Side-chain substitutions in a nanobody against a DUF4142 protein

The target is a DUF4142 domain-containing protein from Comamonadaceae: MQKTFIALALFTATGLAFAAVDKADQKFMEKAAGGNMAEVEVGKMVEGKAQDASVKAFGSTLVKDHSAANDELKALASSKGVTLPSSLPRDEQKKVDKLNKSKHFEKDFVKDSVKDHKKDIKEFEKASKDAKDPDVKAWATKTLPTLQAHLQTAEGLEKDVKGK

The starting binder is a nanobody of 118 residues: QVQLVQSGGGLVQAGGSLRLSCAASVRISSLILMGWYRQAPGKQRELVADITNGGTINYADSGKGRFTISRDNAKNTVYLQMNRLKPEDTAVYYCHAAYLQGSIRSAWGQGTQVTVSS

Here is the predicted structure of the unmutated complex.
Amino acid sequence: MQKTFIALALFTATGLAFAAVDKADQKFMEKAAGGNMAEVEVGKMVEGKAQDASVKAFGSTLVKDHSAANDELKALASSKGVTLPSSLPRDEQKKVDKLNKSKHFEKDFVKDSVKDHKKDIKEFEKASKDAKDPDVKAWATKTLPTLQAHLQTAEGLEKDVKGK
Amino acid sequence: QVQLVQSGGGLVQAGGSLRLSCAASVRISSLILMGWYRQAPGKQRELVADITNGGTINYADSGKGRFTISRDNAKNTVYLQMNRLKPEDTAVYYCHAAYLQGSIRSAWGQGTQVTVSS
């Protein structure tokens, strides 16, 4: 008994496109969304807790820039059929909670920001060169200078603590 | 909308050279990047080379050392110089530009055939 499902053949041709982007590109987008959400949460925390005016201003910059970047990323993901995290991933939440409890909040924030932005810059540099989807590649390329500016600011703040 | 108009291409013997050109309808300094993709029959479109607004260049391995991307901001044009062409370089070549207009957007040129005979 053989029943022909010609409609199923049409679905297999269309249905094999389960993701609009390569797996590595999708993973990059997912990690970037989690990172943006974490930076926004940290930036809001800094706005509320920092006493140094330059540190507070940097926190506001992180809120603004990472919110804008994540809005762009959400639009890109929607157009590609990629599902992004809707809430802060558990590992990012742990980092945020640890910082919130720090006895050296401003120092630890600036140190964390240098470390995290260096890591993010490496990942965005890789995506700006290696992403298969042209729009993912362009987004990484467009976002990279913002991350570099954040790193420069964070490094400057770190130096100020040490007398520069 | 950004429009891209390609020129160049054609038939060449293996070992030969071609130069592709792509003119943009806007100042290329306003774009995130421009570059070239190619698509051979039965294959997916793949990157060949691109150049960012800041001048950073990326080459795919398939053409590295043989292909050179360049731009002329005054003419709003990006070029791909292809040397030592091989039959496996046979494809339709597409100019690409990316820009921000609310979200990331792409513009594509009309495509030009490059055929490399053995």
């Amino acid at each position: 008994m053989q029943k022909t499902f010609i409609a199923l053949a049409l679905f297999t041709a269309t249905g094999l496109a389960f993701a609009a982007v390569d797996k590595a590109d999708q993973k990059f987008m997912e990690k970037a969304a989690g990172g943006n959400m974490a930076e926004v949460e940290v930036g809001k925390m800094v706005e509320g807790k920092a006493q140094d005016a330059s540190v507070k201003a940097f926190g506001s910059t992180l809120v603004k820039d990472h919110s804008a970047a994540n809005d762009e990323l959400k639009a890109l993901a929607s157009s590609k059929g990629v599902t992004l995290p809707s809430s802060l991933p558990r590992d990012e939440q742990k980092k945020v909670d640890k910082l919130n409890k720090s006895k050296h909040f401003e120092k630890d924030f600036v140190k964390d920001s240098v470390k995290d932005h260096k890591k993010d810059i490496k990942e965005f540099e890789k995506a700006s060169k290696d992403a298969k989807d042209p729009d993912v590649k362009a987004w990484a390329t467009k976002t990279l200078p913002t991350l570099q500016a954040h790193l420069q600011t964070a490094e400057g703040l770190e130096k100020d603590v040490k007398g520069k | 909308q950004v429009q891209l108009v390609q020129s160049g291409g054609g038939l060449v013997q293996a070992g030969g050279s071609l130069r592709l050109s792509c003119a943009a309808s806007v100042r290329i300094s306003s774009l995130i990047l421009m570059g070239w993709y190619r698509q051979a029959p039965g294959k997916q479109r793949e990157l060949v080379a691109d150049i960012t607004n800041g001048g950073t260049i990326n080459y795919a391995d398939s053409g590295k050392g043989r292909f050179t991307i360049s731009r002329d901001n005054a003419k709003n044009t990006v070029y791909l110089q292809m040397n030592r062409l091989k039959p496996e370089d046979t494809a339709v070549y597409y100019c690409h530009a990316a820009y921000l207009q609310g979200s990331i957007r792409s513009a594509w040129g009309q495509g030009t055939q490059v055929t490399v005979s053995s």

The site is a helical surface of the target. In the binder's first loop, CDR1, Ile32 and Leu33 rest on target Ala138 and Thr141, with Ile32 also reaching target Lys142. In CDR2, Asp50 forms a salt bridge with target Lys137, Thr52 meets target Thr141, and Asn58 hydrogen-bonds to the backbone of target Lys129. In CDR3, Ile104 lies against target Asp135 and Trp139, and Ser106 hydrogen-bonds to that same aspartate. Framework residues Tyr37 and Trp108 sit against target Pro134.

None of these binders has been made or assayed, so every structure and outcome is a prediction. Numbering runs sequentially along each chain and follows no antibody scheme. Each trial makes substitutions in the best binder so far, called the incumbent.

Trial 1 changes aspartate 50 to tyrosine and asparagine 58 to glutamine. Versus the incumbent, this variant is predicted to be the weaker binder, and it is set aside. Tyrosine lacks the charge that pairs Asp50 with target Lys137, while glutamine lengthens the side chain that bonds to the backbone of target Lys129. Either could be costly, but the variant cannot be placed reliably on the target, so its contacts are unknown.

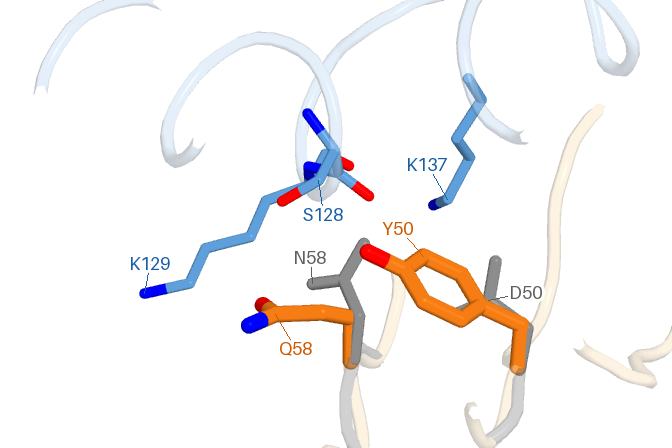
Aspartate 50 to tyrosine and asparagine 58 to glutamine are laid onto the earlier pose, with old side chains gray, new ones orange, and target Ser128, Lys129 and Lys137 blue. Only one of the repeated predictions is pictured each time, with dashes for its possible hydrogen bonds; only those that persist from model to model count as bonds in the text.

Trial 2 changes threonine 52 to asparagine and arginine 105 to threonine. With these substitutions, the complex is expected to form more readily, and both are carried forward. Asn52 lies against target Thr141 as threonine did, and position 105 only grazes target Asp135 before and after. Elsewhere, binder Leu33 trades contact with target Thr141 for target Lys137. These small differences neither explain the gain nor show which substitution supplies it.

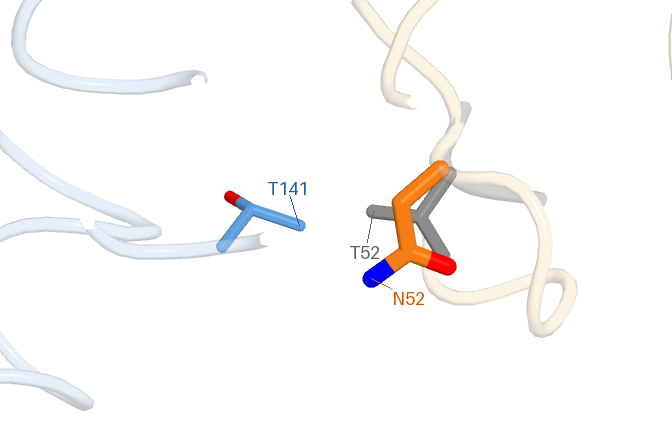
Threonine 52 to asparagine is shown beside target Thr141, with the old binder laid onto the new pose.

Trial 3 changes serine 106 to threonine. The predicted affinity comes out far behind the incumbent's, so serine stays. Ser106 hydrogen-bonds to target Asp135, and although threonine keeps a hydroxyl, the variant has no dependable pose. The added methyl group may crowd the site or turn the hydroxyl away from its partner.

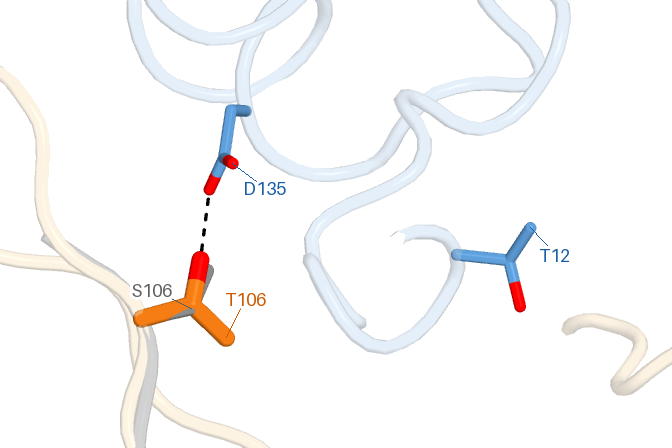
Serine 106 to threonine is shown with target Thr12 and Asp135.

Trial 4 changes alanine 98 to tyrosine and isoleucine 104 to leucine. Their computed effect is to weaken binding greatly, and neither is kept. Ala98 just brushes target Ala138, while Ile104 fits against target Asp135, Ala138 and Trp139. The new arrangement is uncertain: there may be no room for a ring at 98, or leucine's different branching may spoil the fit at 104.

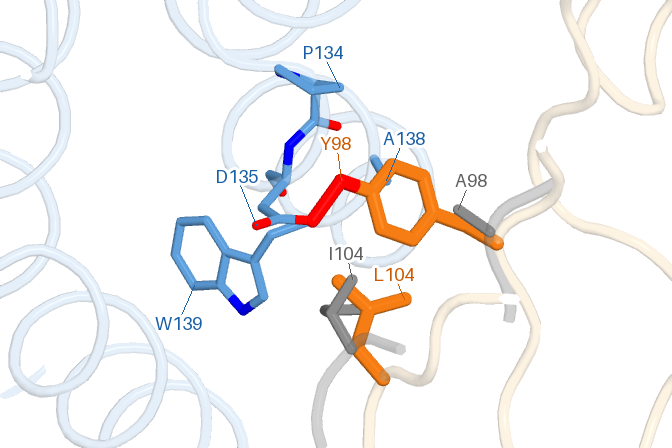
Alanine 98 to tyrosine and isoleucine 104 to leucine appear with target Pro134, Asp135, Ala138 and Trp139.

Trial 5 changes isoleucine 32 to proline and serine 106 to glutamate. This binder is predicted to hold the target far more loosely, and the incumbent stands. Proline could distort the loop that sets Ile32 against target Ala138, Thr141 and Lys142, and glutamate would bring a negative charge toward the already negative target Asp135. Without a trustworthy pose, both explanations remain inferences.

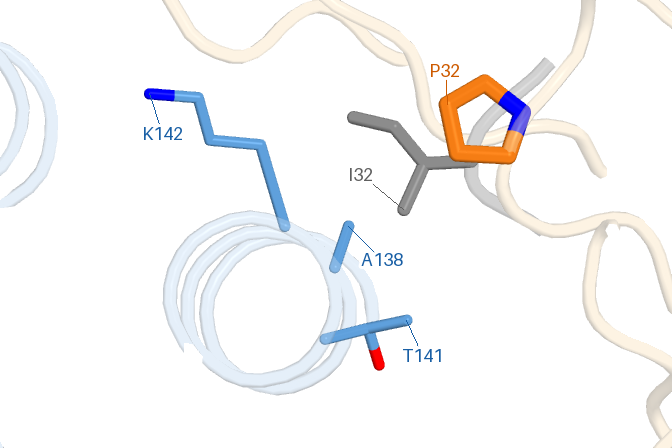
Isoleucine 32 to proline is laid onto the earlier pose beside target Ala138, Thr141 and Lys142.

Trial 6 changes leucine 100 to tryptophan and serine 106 to asparagine. Against the incumbent, the variant is modelled as much the weaker binder and is dropped. Leu100 makes only glancing contact with target Glu72 and Lys142, and where the new side chains settle is unclear. Disturbing the serine's bond to target Asp135 could account for the loss, so this says little about tryptophan itself.

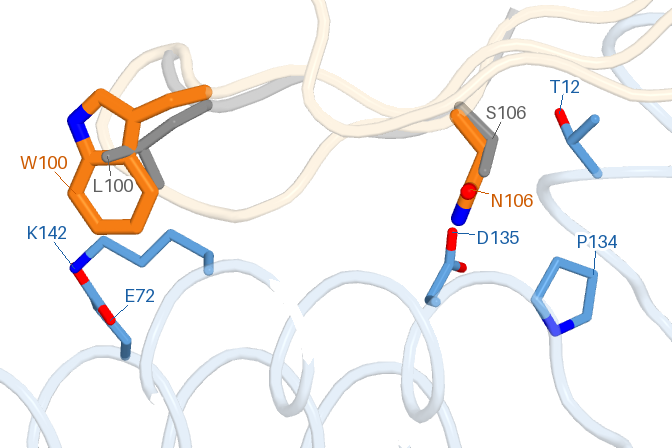
Leucine 100 to tryptophan and serine 106 to asparagine are laid onto the earlier pose with target Thr12, Glu72, Pro134, Asp135 and Lys142.

Trial 7 changes serine 106 to lysine. Upon this substitution, the complex is predicted to form far less readily, and serine remains. A positive charge might seem a natural partner for target Asp135, yet no convincing complex emerges. A long side chain probably cannot fit where the short serine makes its hydrogen bond.

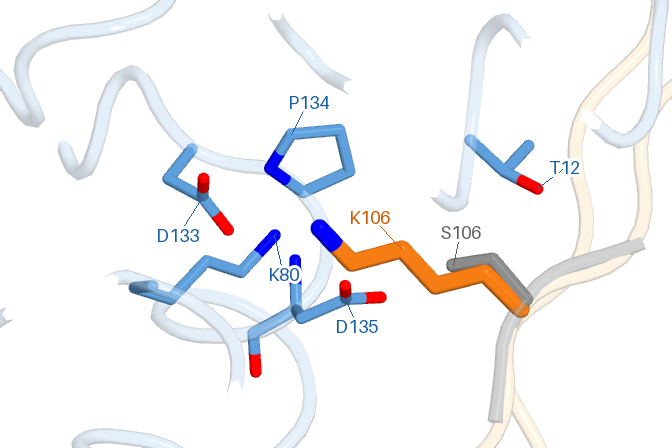
Serine 106 to lysine is laid onto the earlier pose with target Thr12, Lys80, Asp133, Pro134 and Asp135.

Trial 8 changes aspartate 50 to serine. The computed affinity falls far behind that of the incumbent, which is retained. Serine is too short and lacks the charge to reproduce the salt bridge with target Lys137, and the binder's placement becomes doubtful. Because the substitution comes alone, it suggests that this charge pair anchors the interface.

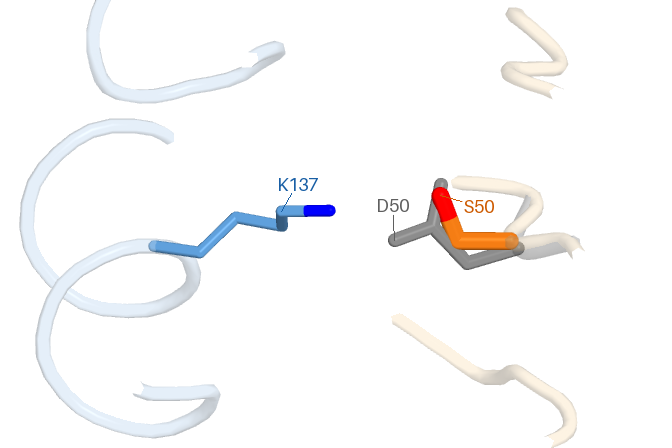
Aspartate 50 to serine is laid onto the earlier pose beside target Lys137.

Trial 9 changes alanine 98 to proline and serine 106 to alanine. Together they are expected to weaken binding severely, and both are discarded. Alanine at 106 has no hydroxyl to offer target Asp135, and proline may strain the binder's backbone near target Ala138. The structure is too uncertain to tell these possibilities apart.

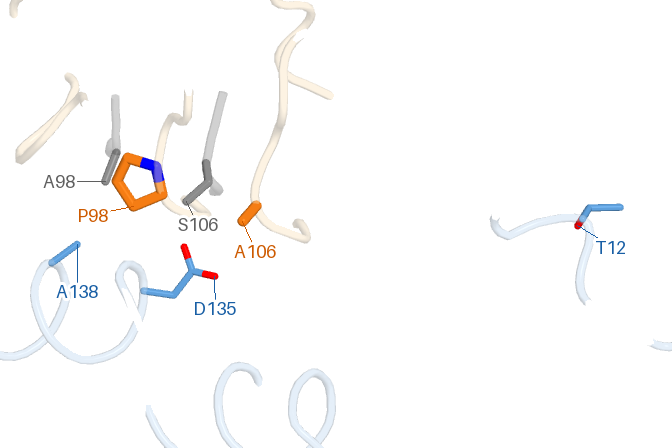
Alanine 98 to proline and serine 106 to alanine appear with target Thr12, Asp135 and Ala138.

Trial 10 changes alanine 98 to valine and serine 106 to glutamate. The variant's predicted grip on the target is much looser, so the incumbent is unchanged. No reliable pose is found, but glutamate again replaces a hydrogen-bond donor with a group likely to repel target Asp135. Whether valine's extra bulk near target Ala138 also matters is left open.

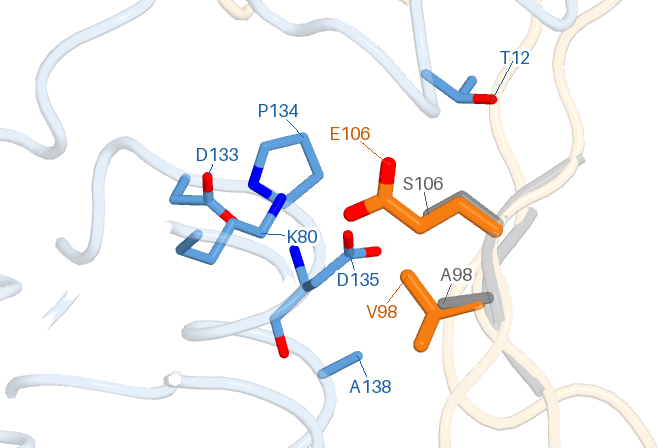
Alanine 98 to valine and serine 106 to glutamate are laid onto the earlier pose with target Thr12, Lys80, Asp133, Pro134, Asp135 and Ala138.

Trial 11 changes aspartate 50 to glutamine. Compared with the incumbent, this is predicted to be a far weaker binder, and aspartate stays. Glutamine could in principle accept a hydrogen bond from target Lys137, but the variant finds no well-defined position. As with serine, a neutral polar group seems a poor replacement for the charge.

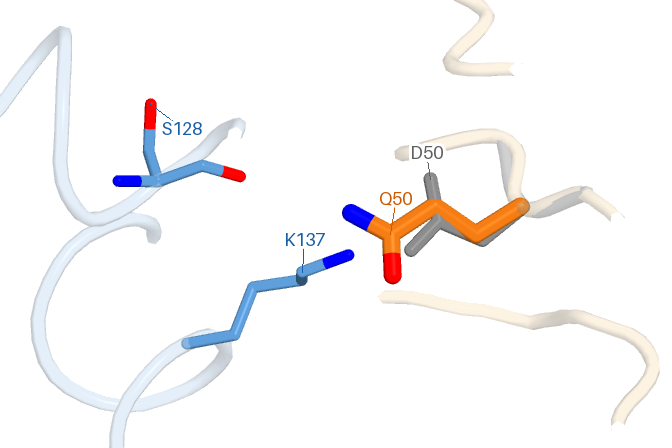
Aspartate 50 to glutamine is laid onto the earlier pose beside target Ser128 and Lys137.

Trial 12 changes leucine 100 to phenylalanine. The modelled complex now forms more readily, and the variant becomes the incumbent. Where leucine hardly reaches target Glu72 and Lys142, phenylalanine presses against both. These charged residues have nonpolar stems that a flat ring can cover, which plausibly explains the gain, although the binder's pose also shifts.

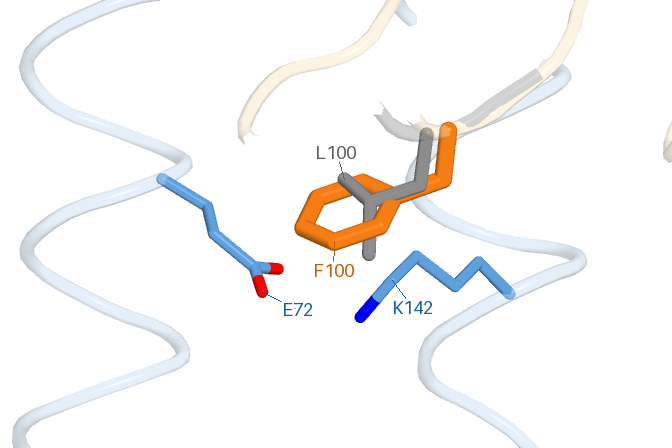
Leucine 100 to phenylalanine is shown with target Glu72 and Lys142.

Trial 13 changes aspartate 50 to glutamate and glycine 54 to leucine. The predicted affinity comes out ahead of the incumbent's, and both substitutions are adopted. Glu50 keeps the salt bridge to target Lys137 and also packs against that residue. Gly54 has no consistent contact, whereas Leu54 covers target Thr141, Leu144 and Pro145, a largely nonpolar patch suited to leucine. Binder Leu33 also gains contact with target Ala138. Either substitution, or both, could be responsible.

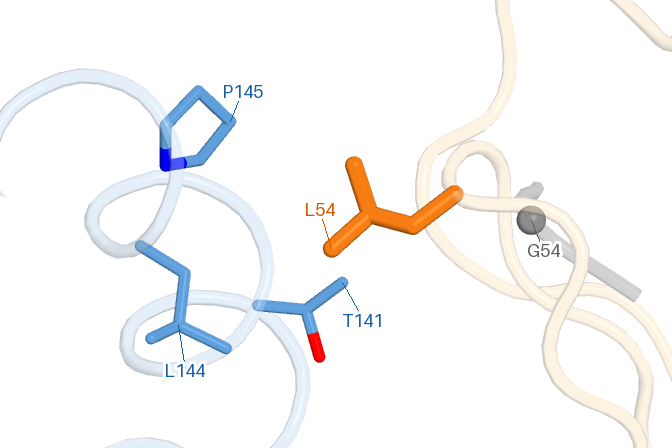
Glycine 54 to leucine is shown with target Thr141, Leu144 and Pro145.

Trial 14 changes glutamate 50 back to aspartate and isoleucine 104 to proline. Their predicted effect is to weaken binding sharply, so neither is retained. Asp50 preserves the salt bridge but loses the packing against target Lys137. Pro104 still meets target Asp135 and Trp139 but no longer target Ala138. Binder Leu33 also loses target Ala138, and binder Leu54 loses target Leu144. The fit appears to loosen across the loops, though the blame cannot be divided.

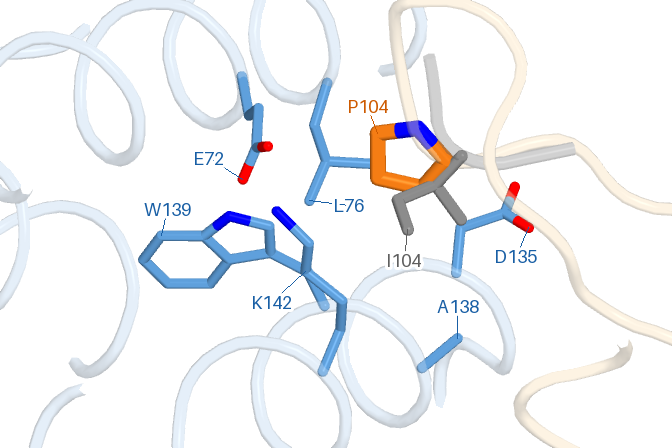
Isoleucine 104 to proline appears with target Glu72, Leu76, Asp135, Ala138, Trp139 and Lys142.

Trial 15 changes isoleucine 57 to tyrosine. This binder is expected to hold the target more tightly, and it replaces the incumbent. Neither side chain at this CDR2 position makes lasting contact with the target, so the contacts do not explain the improvement.

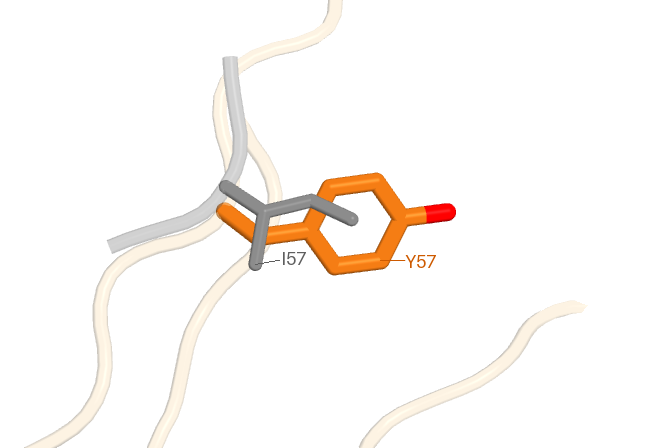
Isoleucine 57 to tyrosine is shown, with no target residue near enough to draw.

The best design overall carries Glu50, Asn52, Leu54, Tyr57, Phe100 and Thr105. It has a confidently modelled interface and is predicted to bind far better than the starting nanobody.

Its sequence is: QVQLVQSGGGLVQAGGSLRLSCAASVRISSLILMGWYRQAPGKQRELVAEINNLGTYNYADSGKGRFTISRDNAKNTVYLQMNRLKPEDTAVYYCHAAYFQGSITSAWGQGTQVTVSS

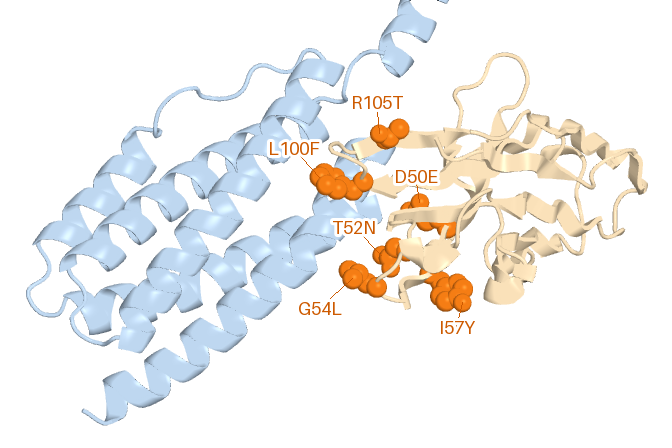
The whole final complex is shown with the target pale blue, the binder pale orange, and side chains that differ from the start as orange spheres.

Against this target, the predictions favor an acidic side chain at binder position 50, paired with target Lys137, and serine at 106, bonded to target Asp135. Aspartate and glutamate both make the salt bridge, while every variant with a neutral residue at 50 fares worse. At 106, threonine and lysine are each heavily disfavored alone, as are the pairs containing glutamate, asparagine or alanine.

Around these polar anchors, the predictions favor nonpolar packing: phenylalanine at 100 against target Glu72 and Lys142 and, in company with Glu50, leucine at 54 over target Thr141, Leu144 and Pro145. Binder Ile32, Leu33 and Ile104 gather around target Ala138, Asn52 meets target Thr141, and Asn58 holds the backbone of target Lys129. Binder Tyr37, His96 and Trp108 lie against target Pro134, and binder Arg45 against target Phe18. Proline at 32, 98 or 104, leucine at 104 and larger residues at 98 are best avoided, with the caution that each is seen only alongside another substitution.